User: What surface does the minibinder cover on apolipoprotein D from Mytilus?

The target sequence is: MVYSNTYSLLCVLSLIGSSYSQVISKGKCPDVKVVSDFKLPSYLGDWYEIYKFKADFENGQSCIHANYQKKANGHIQVYNRGQTADGKITSAIGDGYNPDPNEPAKLAIKFSPIAPYGKYWVLDTDYTSYSLVYSCTDLFSVTHVEFAWILSRQRTLDAAISSRLFNIMKSYNIDTSNFSSENQTDCKNLF

The starting binder, 64 residues long, is: MRTADRSLDVDGIHYDLTIVFDDDDPSKAAVLYSARDADGNALSMMFEAPASVDGDTVTVRLDF

Reply: The modelled site mixes strands and loops. It takes in much of the target's N-terminal stretch from Ser4 to Lys26, the loop around Phe57, the strand around Ser91, the region from Phe111 to Lys119, and strand residues between Ser135 and Trp149. The starting binder is the current lead, although it cannot be placed on the target with confidence. All structures and outcomes here are computed, so each verdict reflects a prediction and no laboratory measurement.

User: In the first trial, do the binder mutations p.Leu32Met and p.Arg61Lys leave binding unchanged?

Reply: Yes, predicted binding is about the same. Both are conservative swaps, keeping a hydrophobic residue in the binder's third strand and a positive charge in its fifth. Neither version has a reliable pose, and the mutations are not kept.

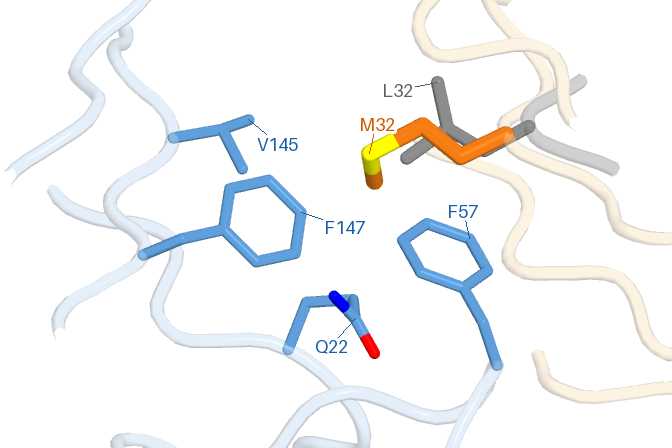
Binder mutation p.Leu32Met is shown with the old binder laid onto the new pose, the old side chain in gray, the new in orange, and target Gln22, Phe57, Val145 and Phe147 in blue. Only one of the repeated predictions is pictured each time, with dashes for its possible hydrogen bonds; the text counts only contacts that most of the models share.

User: Can you tell me whether p.Met1Phe improves or worsens binding to the target?

Reply: Neither; it looks neutral in the prediction. The binder's first residue goes from flexible to aromatic while staying hydrophobic. Placement remains uncertain, and the current lead stands.

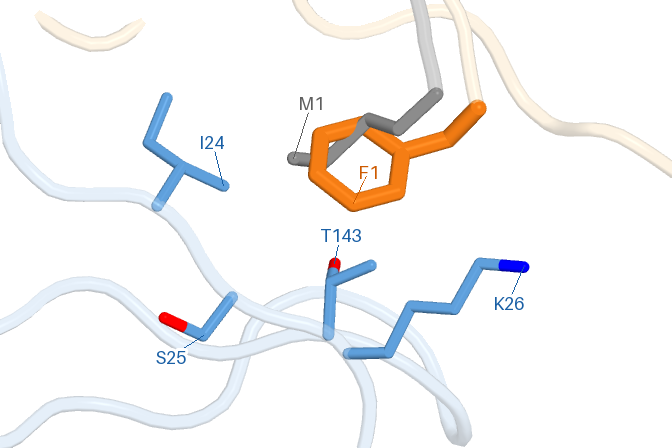
Binder mutation p.Met1Phe is shown with target Ile24, Ser25, Lys26 and Thr143.

User: What's the verdict on p.Met45Phe?

Reply: Neutral. Predicted binding is essentially unchanged. A rigid ring in this binder loop does not settle the pose, so Met45 stays.

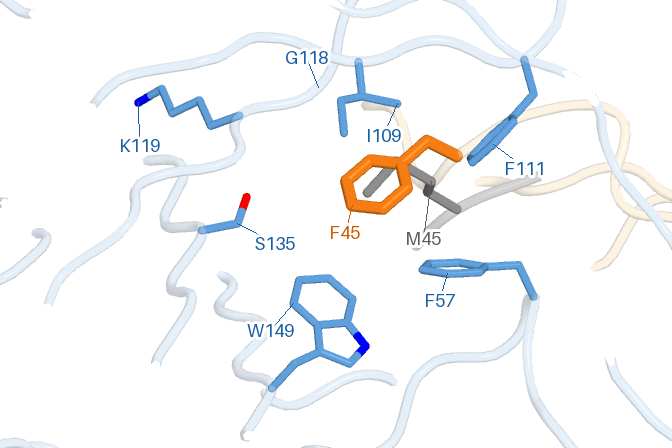
Binder mutation p.Met45Phe appears among target residues including Phe57, Phe111 and Trp149.

User: Tell me whether the variant with p.Ser34Tyr and p.Val58Met gains or loses affinity for the target.

Reply: It loses predicted affinity. The mutations enlarge side chains in the binder's third and fifth strands, but there are no trustworthy contacts to explain the loss or assign it to either. Both are dropped.

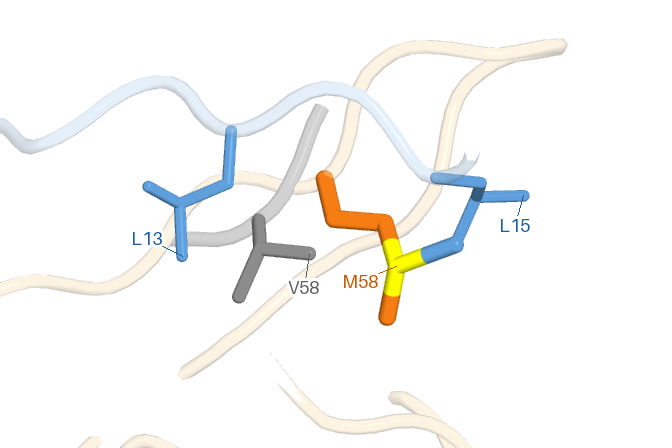
Binder mutation p.Val58Met is shown with target Leu13 and Leu15.

User: Does the variant with p.Leu8Pro and p.Leu43Phe retain less affinity than the current lead?

Reply: Yes, it is predicted to retain less, and it is set aside. Proline removes a backbone hydrogen-bond donor and could distort the binder's first strand, while phenylalanine adds bulk to a loop. With no dependable pose, either explanation is conjecture.

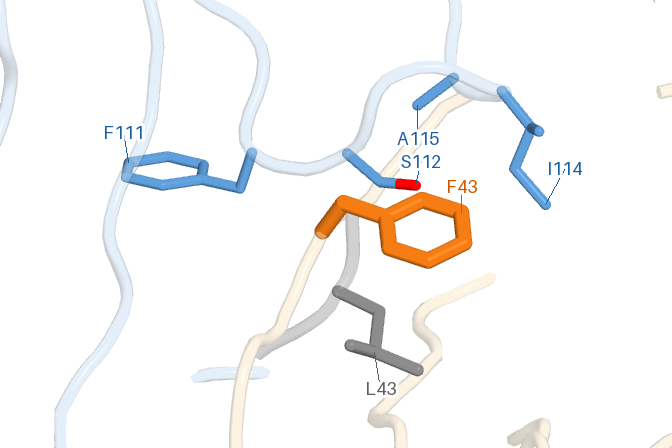
Binder mutation p.Leu43Phe is shown with target Phe111, Ser112, Ile114 and Ala115.

User: Does p.Phe47Leu weaken the interaction between the binder and the target?

Reply: No, the modelled interaction is essentially unaffected. The binder's fourth strand trades a ring for a smaller hydrophobic group, and the pose is still unresolved. Phe47 stays.

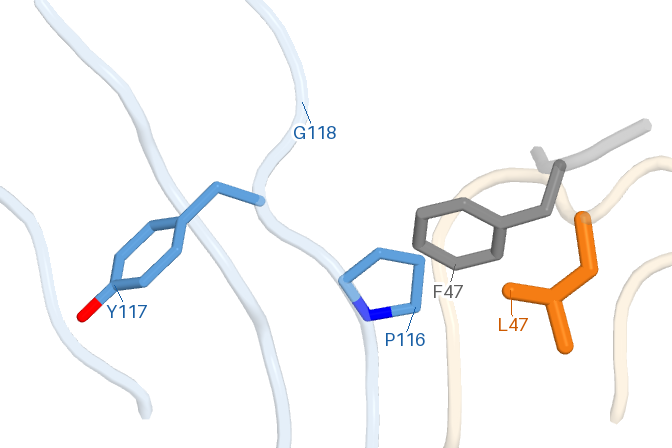
Binder mutation p.Phe47Leu appears with target Pro116, Tyr117 and Gly118.

User: Does p.Val10Ile leave binding unchanged?

Reply: No, predicted binding goes down. Isoleucine adds just one carbon in the binder's first strand, and both residues normally suit strands. No reliable contacts account for the result, and Val10 is retained.

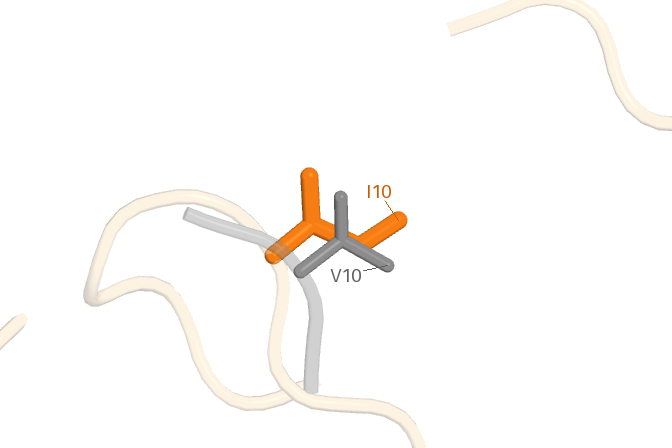
Binder mutation p.Val10Ile is shown with the old binder laid onto the new pose and no target residue near enough to draw.

User: Can you tell me whether p.Ala4Arg with p.Ser44Asp improves or worsens binding?

Reply: Neither; the computed effect looks neutral. The binder gains a positive charge in its first strand and a negative one in a loop, without finding a definite position on the target. The starting sequence is still the current lead.

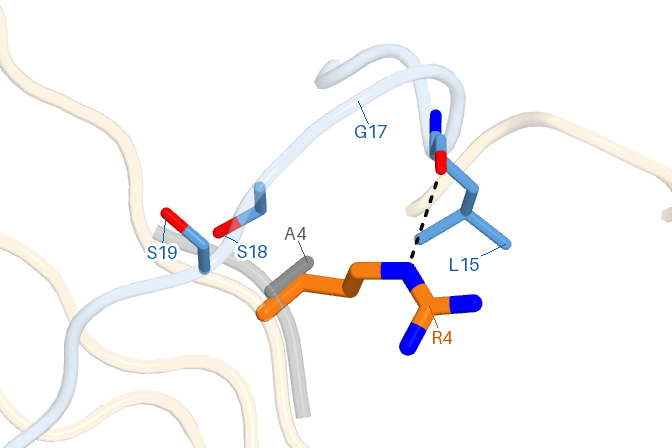
Binder mutation p.Ala4Arg is shown with target Leu15, Gly17, Ser18 and Ser19.

User: What's the verdict on p.Ala30Val?

Reply: Favourable: predicted binding improves. The binder now takes up a credible pose, with Val30 in its third strand resting against target Leu139 and Phe140. Valine offers more nonpolar surface than alanine and favours strand geometry, either of which could help seat the binder on this hydrophobic patch. This variant becomes the current lead.

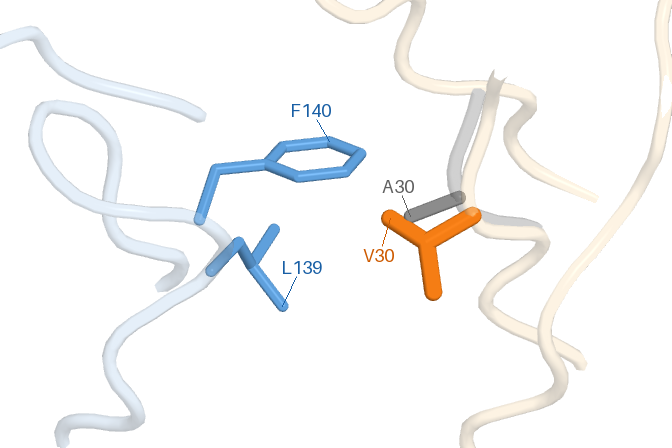
Binder mutation p.Ala30Val is shown with target Leu139 and Phe140.

User: Tell me whether the p.Leu62Tyr variant gains or loses affinity.

Reply: It loses affinity in the prediction. Leu62, in the binder's fifth strand, makes a backbone hydrogen bond with target Leu9 and nestles against Leu9 and Cys11. Tyrosine gives these up and only grazes target Tyr7, suggesting that the larger ring upsets the strand pairing. Binder Asp16 also ends up near target Asp56, where the like charges may repel. Leu62 stays.

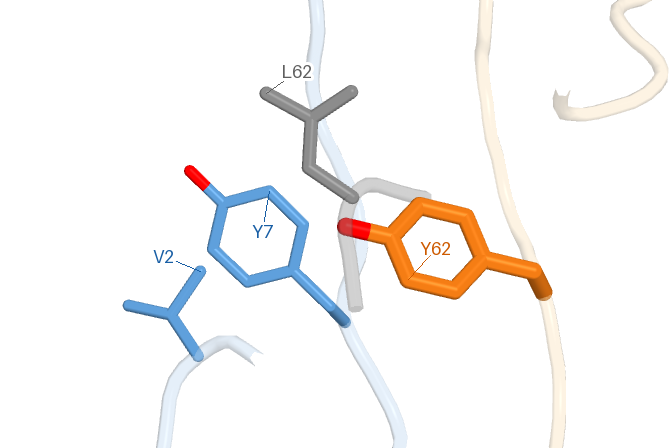
Binder mutation p.Leu62Tyr appears with target Val2 and Tyr7, the old binder laid onto the new pose.

User: Does the variant with p.Asn41Asp and p.Ser44Gln retain less affinity than the current lead?

Reply: Yes, it is predicted to retain far less. In the current lead, binder loop residue Asn41 lies against target Ser91 and hydrogen-bonds to its backbone, while binder Ser44 skims target Phe57, Phe111 and Ala115. The variant has no dependable pose. Aspartate lacks asparagine's amide donor, and glutamine may crowd the loop, but this trial cannot separate those possibilities. Neither is kept.

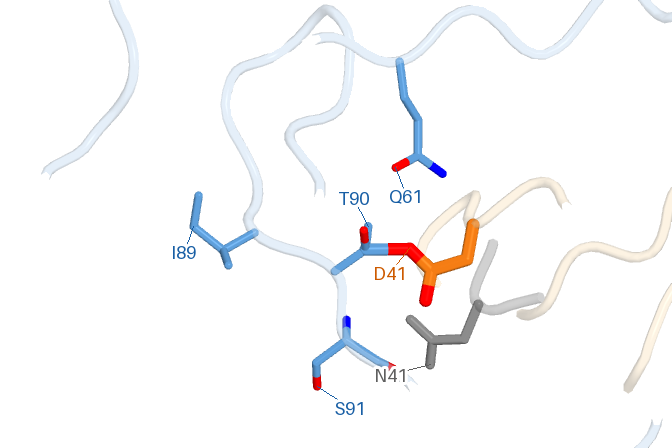
Binder mutation p.Asn41Asp is shown with target Gln61, Ile89, Thr90 and Ser91.

User: Do p.Ala38Lys and p.Phe64Tyr weaken the interaction?

Reply: Yes, they weaken the predicted interaction. Both sit in binder loops. Ala38 brushes target Lys88, whereas the new lysine finds no lasting partner, perhaps through charge repulsion. Tyr64 keeps phenylalanine's contact with target Ile114 and adds target Tyr7, but binder Val20 loses its packing against target Ile24. The blame cannot be divided, and both mutations are dropped.

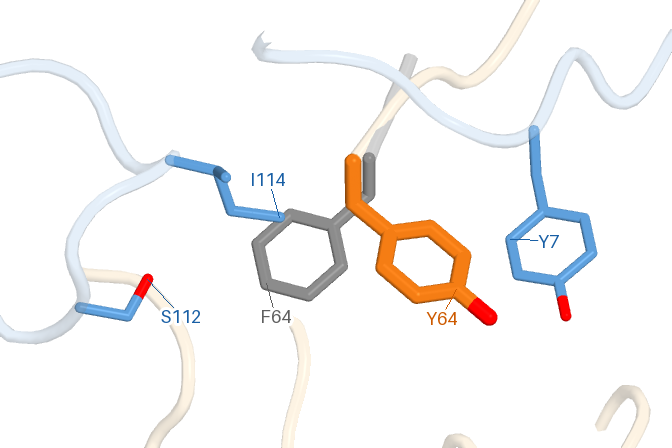
Binder mutation p.Phe64Tyr appears with target Tyr7, Ser112 and Ile114.

User: Do p.Arg6Glu and p.Met45Gln leave binding unchanged?

Reply: No, predicted binding goes down, and the pose becomes uncertain. In the current lead, Arg6 on the binder's first strand hydrogen-bonds to the backbone of target Ser14, Leu15 and Ile16. Binder Met45 lies among target Phe57, Phe111, Gly118 and Trp149. Glutamate cannot donate arginine's hydrogen bonds, and glutamine brings a polar amide to an aromatic pocket, so either could contribute. Neither is carried forward.

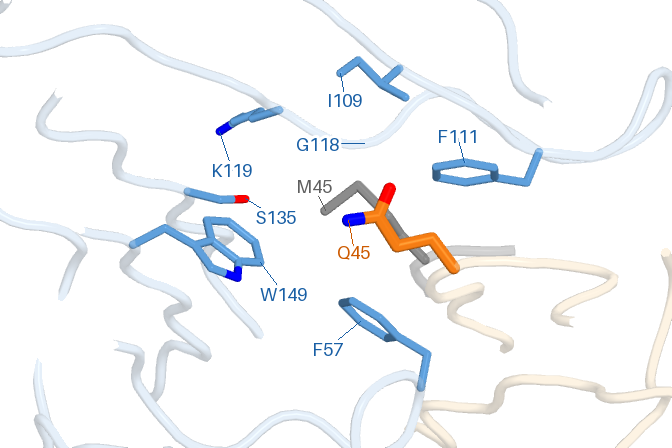
Binder mutation p.Met45Gln is shown among target residues including Phe57, Phe111, Gly118 and Trp149.

User: Can you tell me whether p.Glu48Ile improves or worsens binding?

Reply: It improves predicted binding. Glu48, in the binder's fourth strand, makes only glancing contact with target Thr137, Asp138 and Leu139, whereas isoleucine packs against Thr137 and Leu139. It probably helps by adding nonpolar contact and removing a negative charge near target Asp138.

The interface also shifts elsewhere. Binder Asp56 and Val58 gain backbone hydrogen bonds with target Cys11 and Leu9 respectively, and Val58 leans on Cys11. Binder Met1 loses its packing with target Ser25, and binder Asp5 its hydrogen bonds to the backbone of target Tyr20 and Ser21. Ile48 joins Val30 in the current lead.

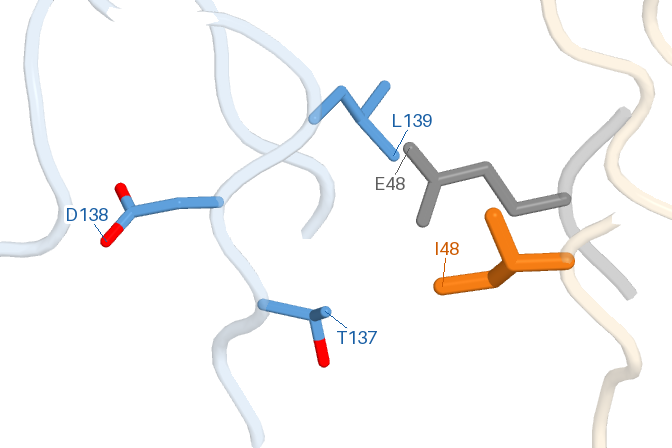
Binder mutation p.Glu48Ile is shown with target Thr137, Asp138 and Leu139.

User: What's the verdict on p.Ser44Gly with p.Arg61Tyr?

Reply: Unfavourable, with much weaker predicted binding. Arg61, in the binder's fifth strand, hydrogen-bonds to target Ser4, while binder Ser44 lightly contacts target Phe57, Phe111 and Ala115. After the mutations, the binder cannot be placed reliably. Tyrosine may fail to replace the hydrogen bond, or glycine may loosen the loop next to binder Met45. The pair is discarded.

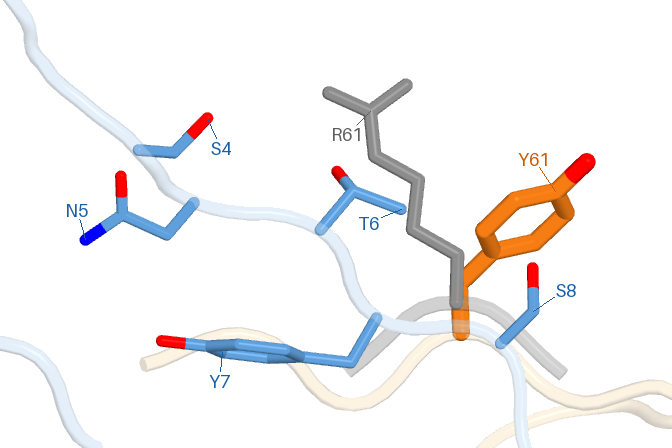
Binder mutation p.Arg61Tyr appears with the target stretch from Ser4 to Ser8.

User: Tell me whether the variant with p.Asp5Ser and p.Asp22Met gains or loses affinity.

Reply: It gains predicted affinity. In the binder's first strand, Asp5 rests against target Ser21, while the smaller serine only brushes target Ser18 and Ser21. Binder loop position 22 contacts target Phe140 as either residue. The new contacts come from Thr18 in the binder's second strand, which meets target Ser21 and hydrogen-bonds to the backbone of target Gln22. That adjustment may explain the gain, though neither mutation can be credited alone. Both enter the current lead.

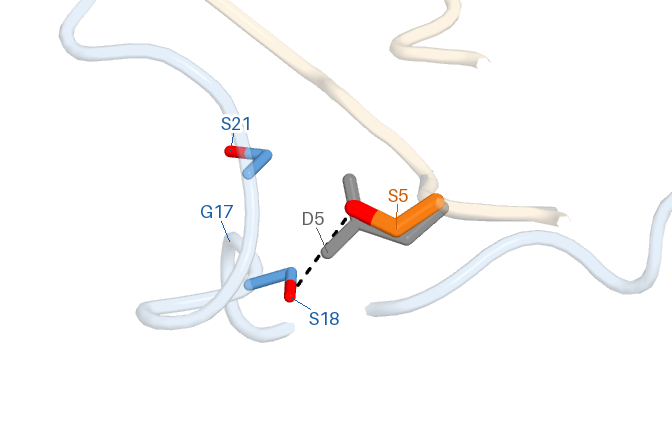
Binder mutation p.Asp5Ser is shown with target Gly17, Ser18 and Ser21.

User: Does the variant with p.Thr3Val and p.Met22Asp retain less affinity than the current lead?

Reply: No, it is predicted to hold more. Thr3, in the binder's first strand, only skims target Ile16, Ser18 and Ile24. Valine replaces its hydroxyl with a methyl and packs against Ile24, a plausible hydrophobic match. Binder Ser5 and Thr18 also gain packing with target Ser21 and Gln22 respectively. The restored binder Asp22 still contacts target Phe140, so methionine seems dispensable there, although the two effects are not isolated. This becomes the current lead.

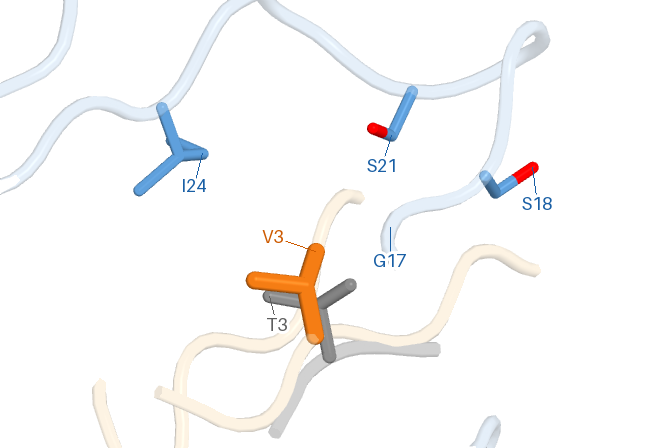
Binder mutation p.Thr3Val appears with target Gly17, Ser18, Ser21 and Ile24.

User: Does p.Met45Gln on its own weaken the interaction?

Reply: Yes, it greatly weakens the predicted interaction. Binder Met45 contacts target Phe57, Phe111, Gly118, Phe147 and Trp149, while glutamine keeps only Phe57 and Phe111. The side chains are similar in length, so the likely problem is burying a polar amide among aromatic rings.

Hydrogen bonds appear from binder Ser34 to target Asp56, and from binder Asn41 and Ala42 to target Ser91, but evidently do not compensate. Binder Ser5 and Leu32 also lose their packing with target Ser21 and Leu139 respectively, and binder Thr18 loses its hydrogen bond to target Gln22. Met45 stays.

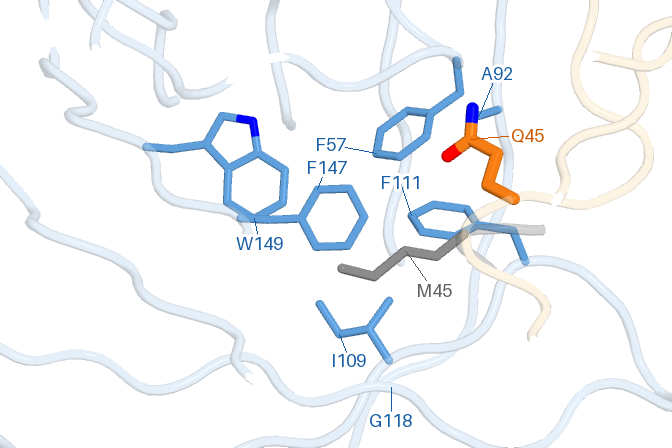
Binder mutation p.Met45Gln is shown among target residues including Phe57, Phe111, Phe147 and Trp149.

User: Which design comes out best overall?

Reply: The one carrying p.Thr3Val, p.Asp5Ser, p.Ala30Val and p.Glu48Ile, with position 22 back at aspartate. Its predicted binding is far better than that of the starting binder, and its interface is modelled with confidence.

Its sequence is: MRVASRSLDVDGIHYDLTIVFDDDDPSKAVVLYSARDADGNALSMMFIAPASVDGDTVTVRLDF

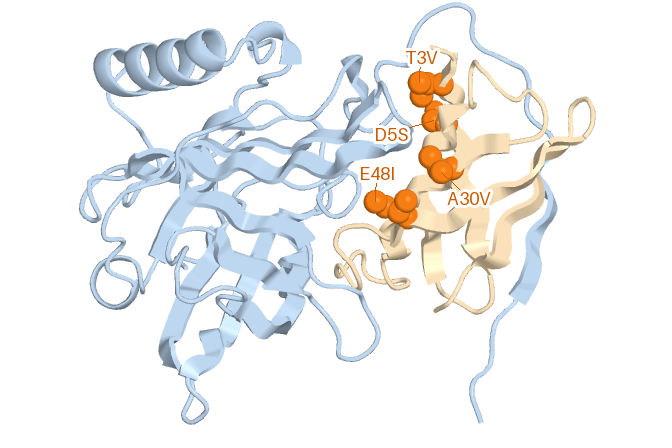
The whole final complex shows the target in pale blue, the binder in pale orange, and the side chains that differ from the start as orange spheres.

User: What does this target want from a binder?

Reply: The predictions favour nonpolar side chains on its hydrophobic patches. Single mutations give the clearest support: binder Val30 against target Leu139 and Phe140, binder Ile48 against target Thr137 and Leu139, and binder Met45 in the pocket lined by target Phe57, Phe111, Phe147 and Trp149. Phenylalanine at position 45 looks neutral, but is tried only before the pose settles. Binder Val3 against target Ile24 fits the pattern, though it arrives in a paired change, as does the small Ser5.

They also favour backbone pairing along the target's N-terminal stretch, where binder Asp56, Val58, Val60 and Leu62 finally bond with target Cys11, Leu9, Tyr7 and Asn5 respectively. Around these contacts, polar side chains supply hydrogen bonds: binder Thr18 and Asn41 to the backbone of target Gln22 and Ser91, and binder Arg61 to target Ser4.

The predictions argue against glutamine at binder position 45, glutamate at 48 and tyrosine at 62. More tentatively, because the evidence comes from paired mutations, they favour keeping the hydrogen-bond donors Arg6, Asn41 and Arg61, and avoiding glycine or glutamine in place of the binder's Ser44.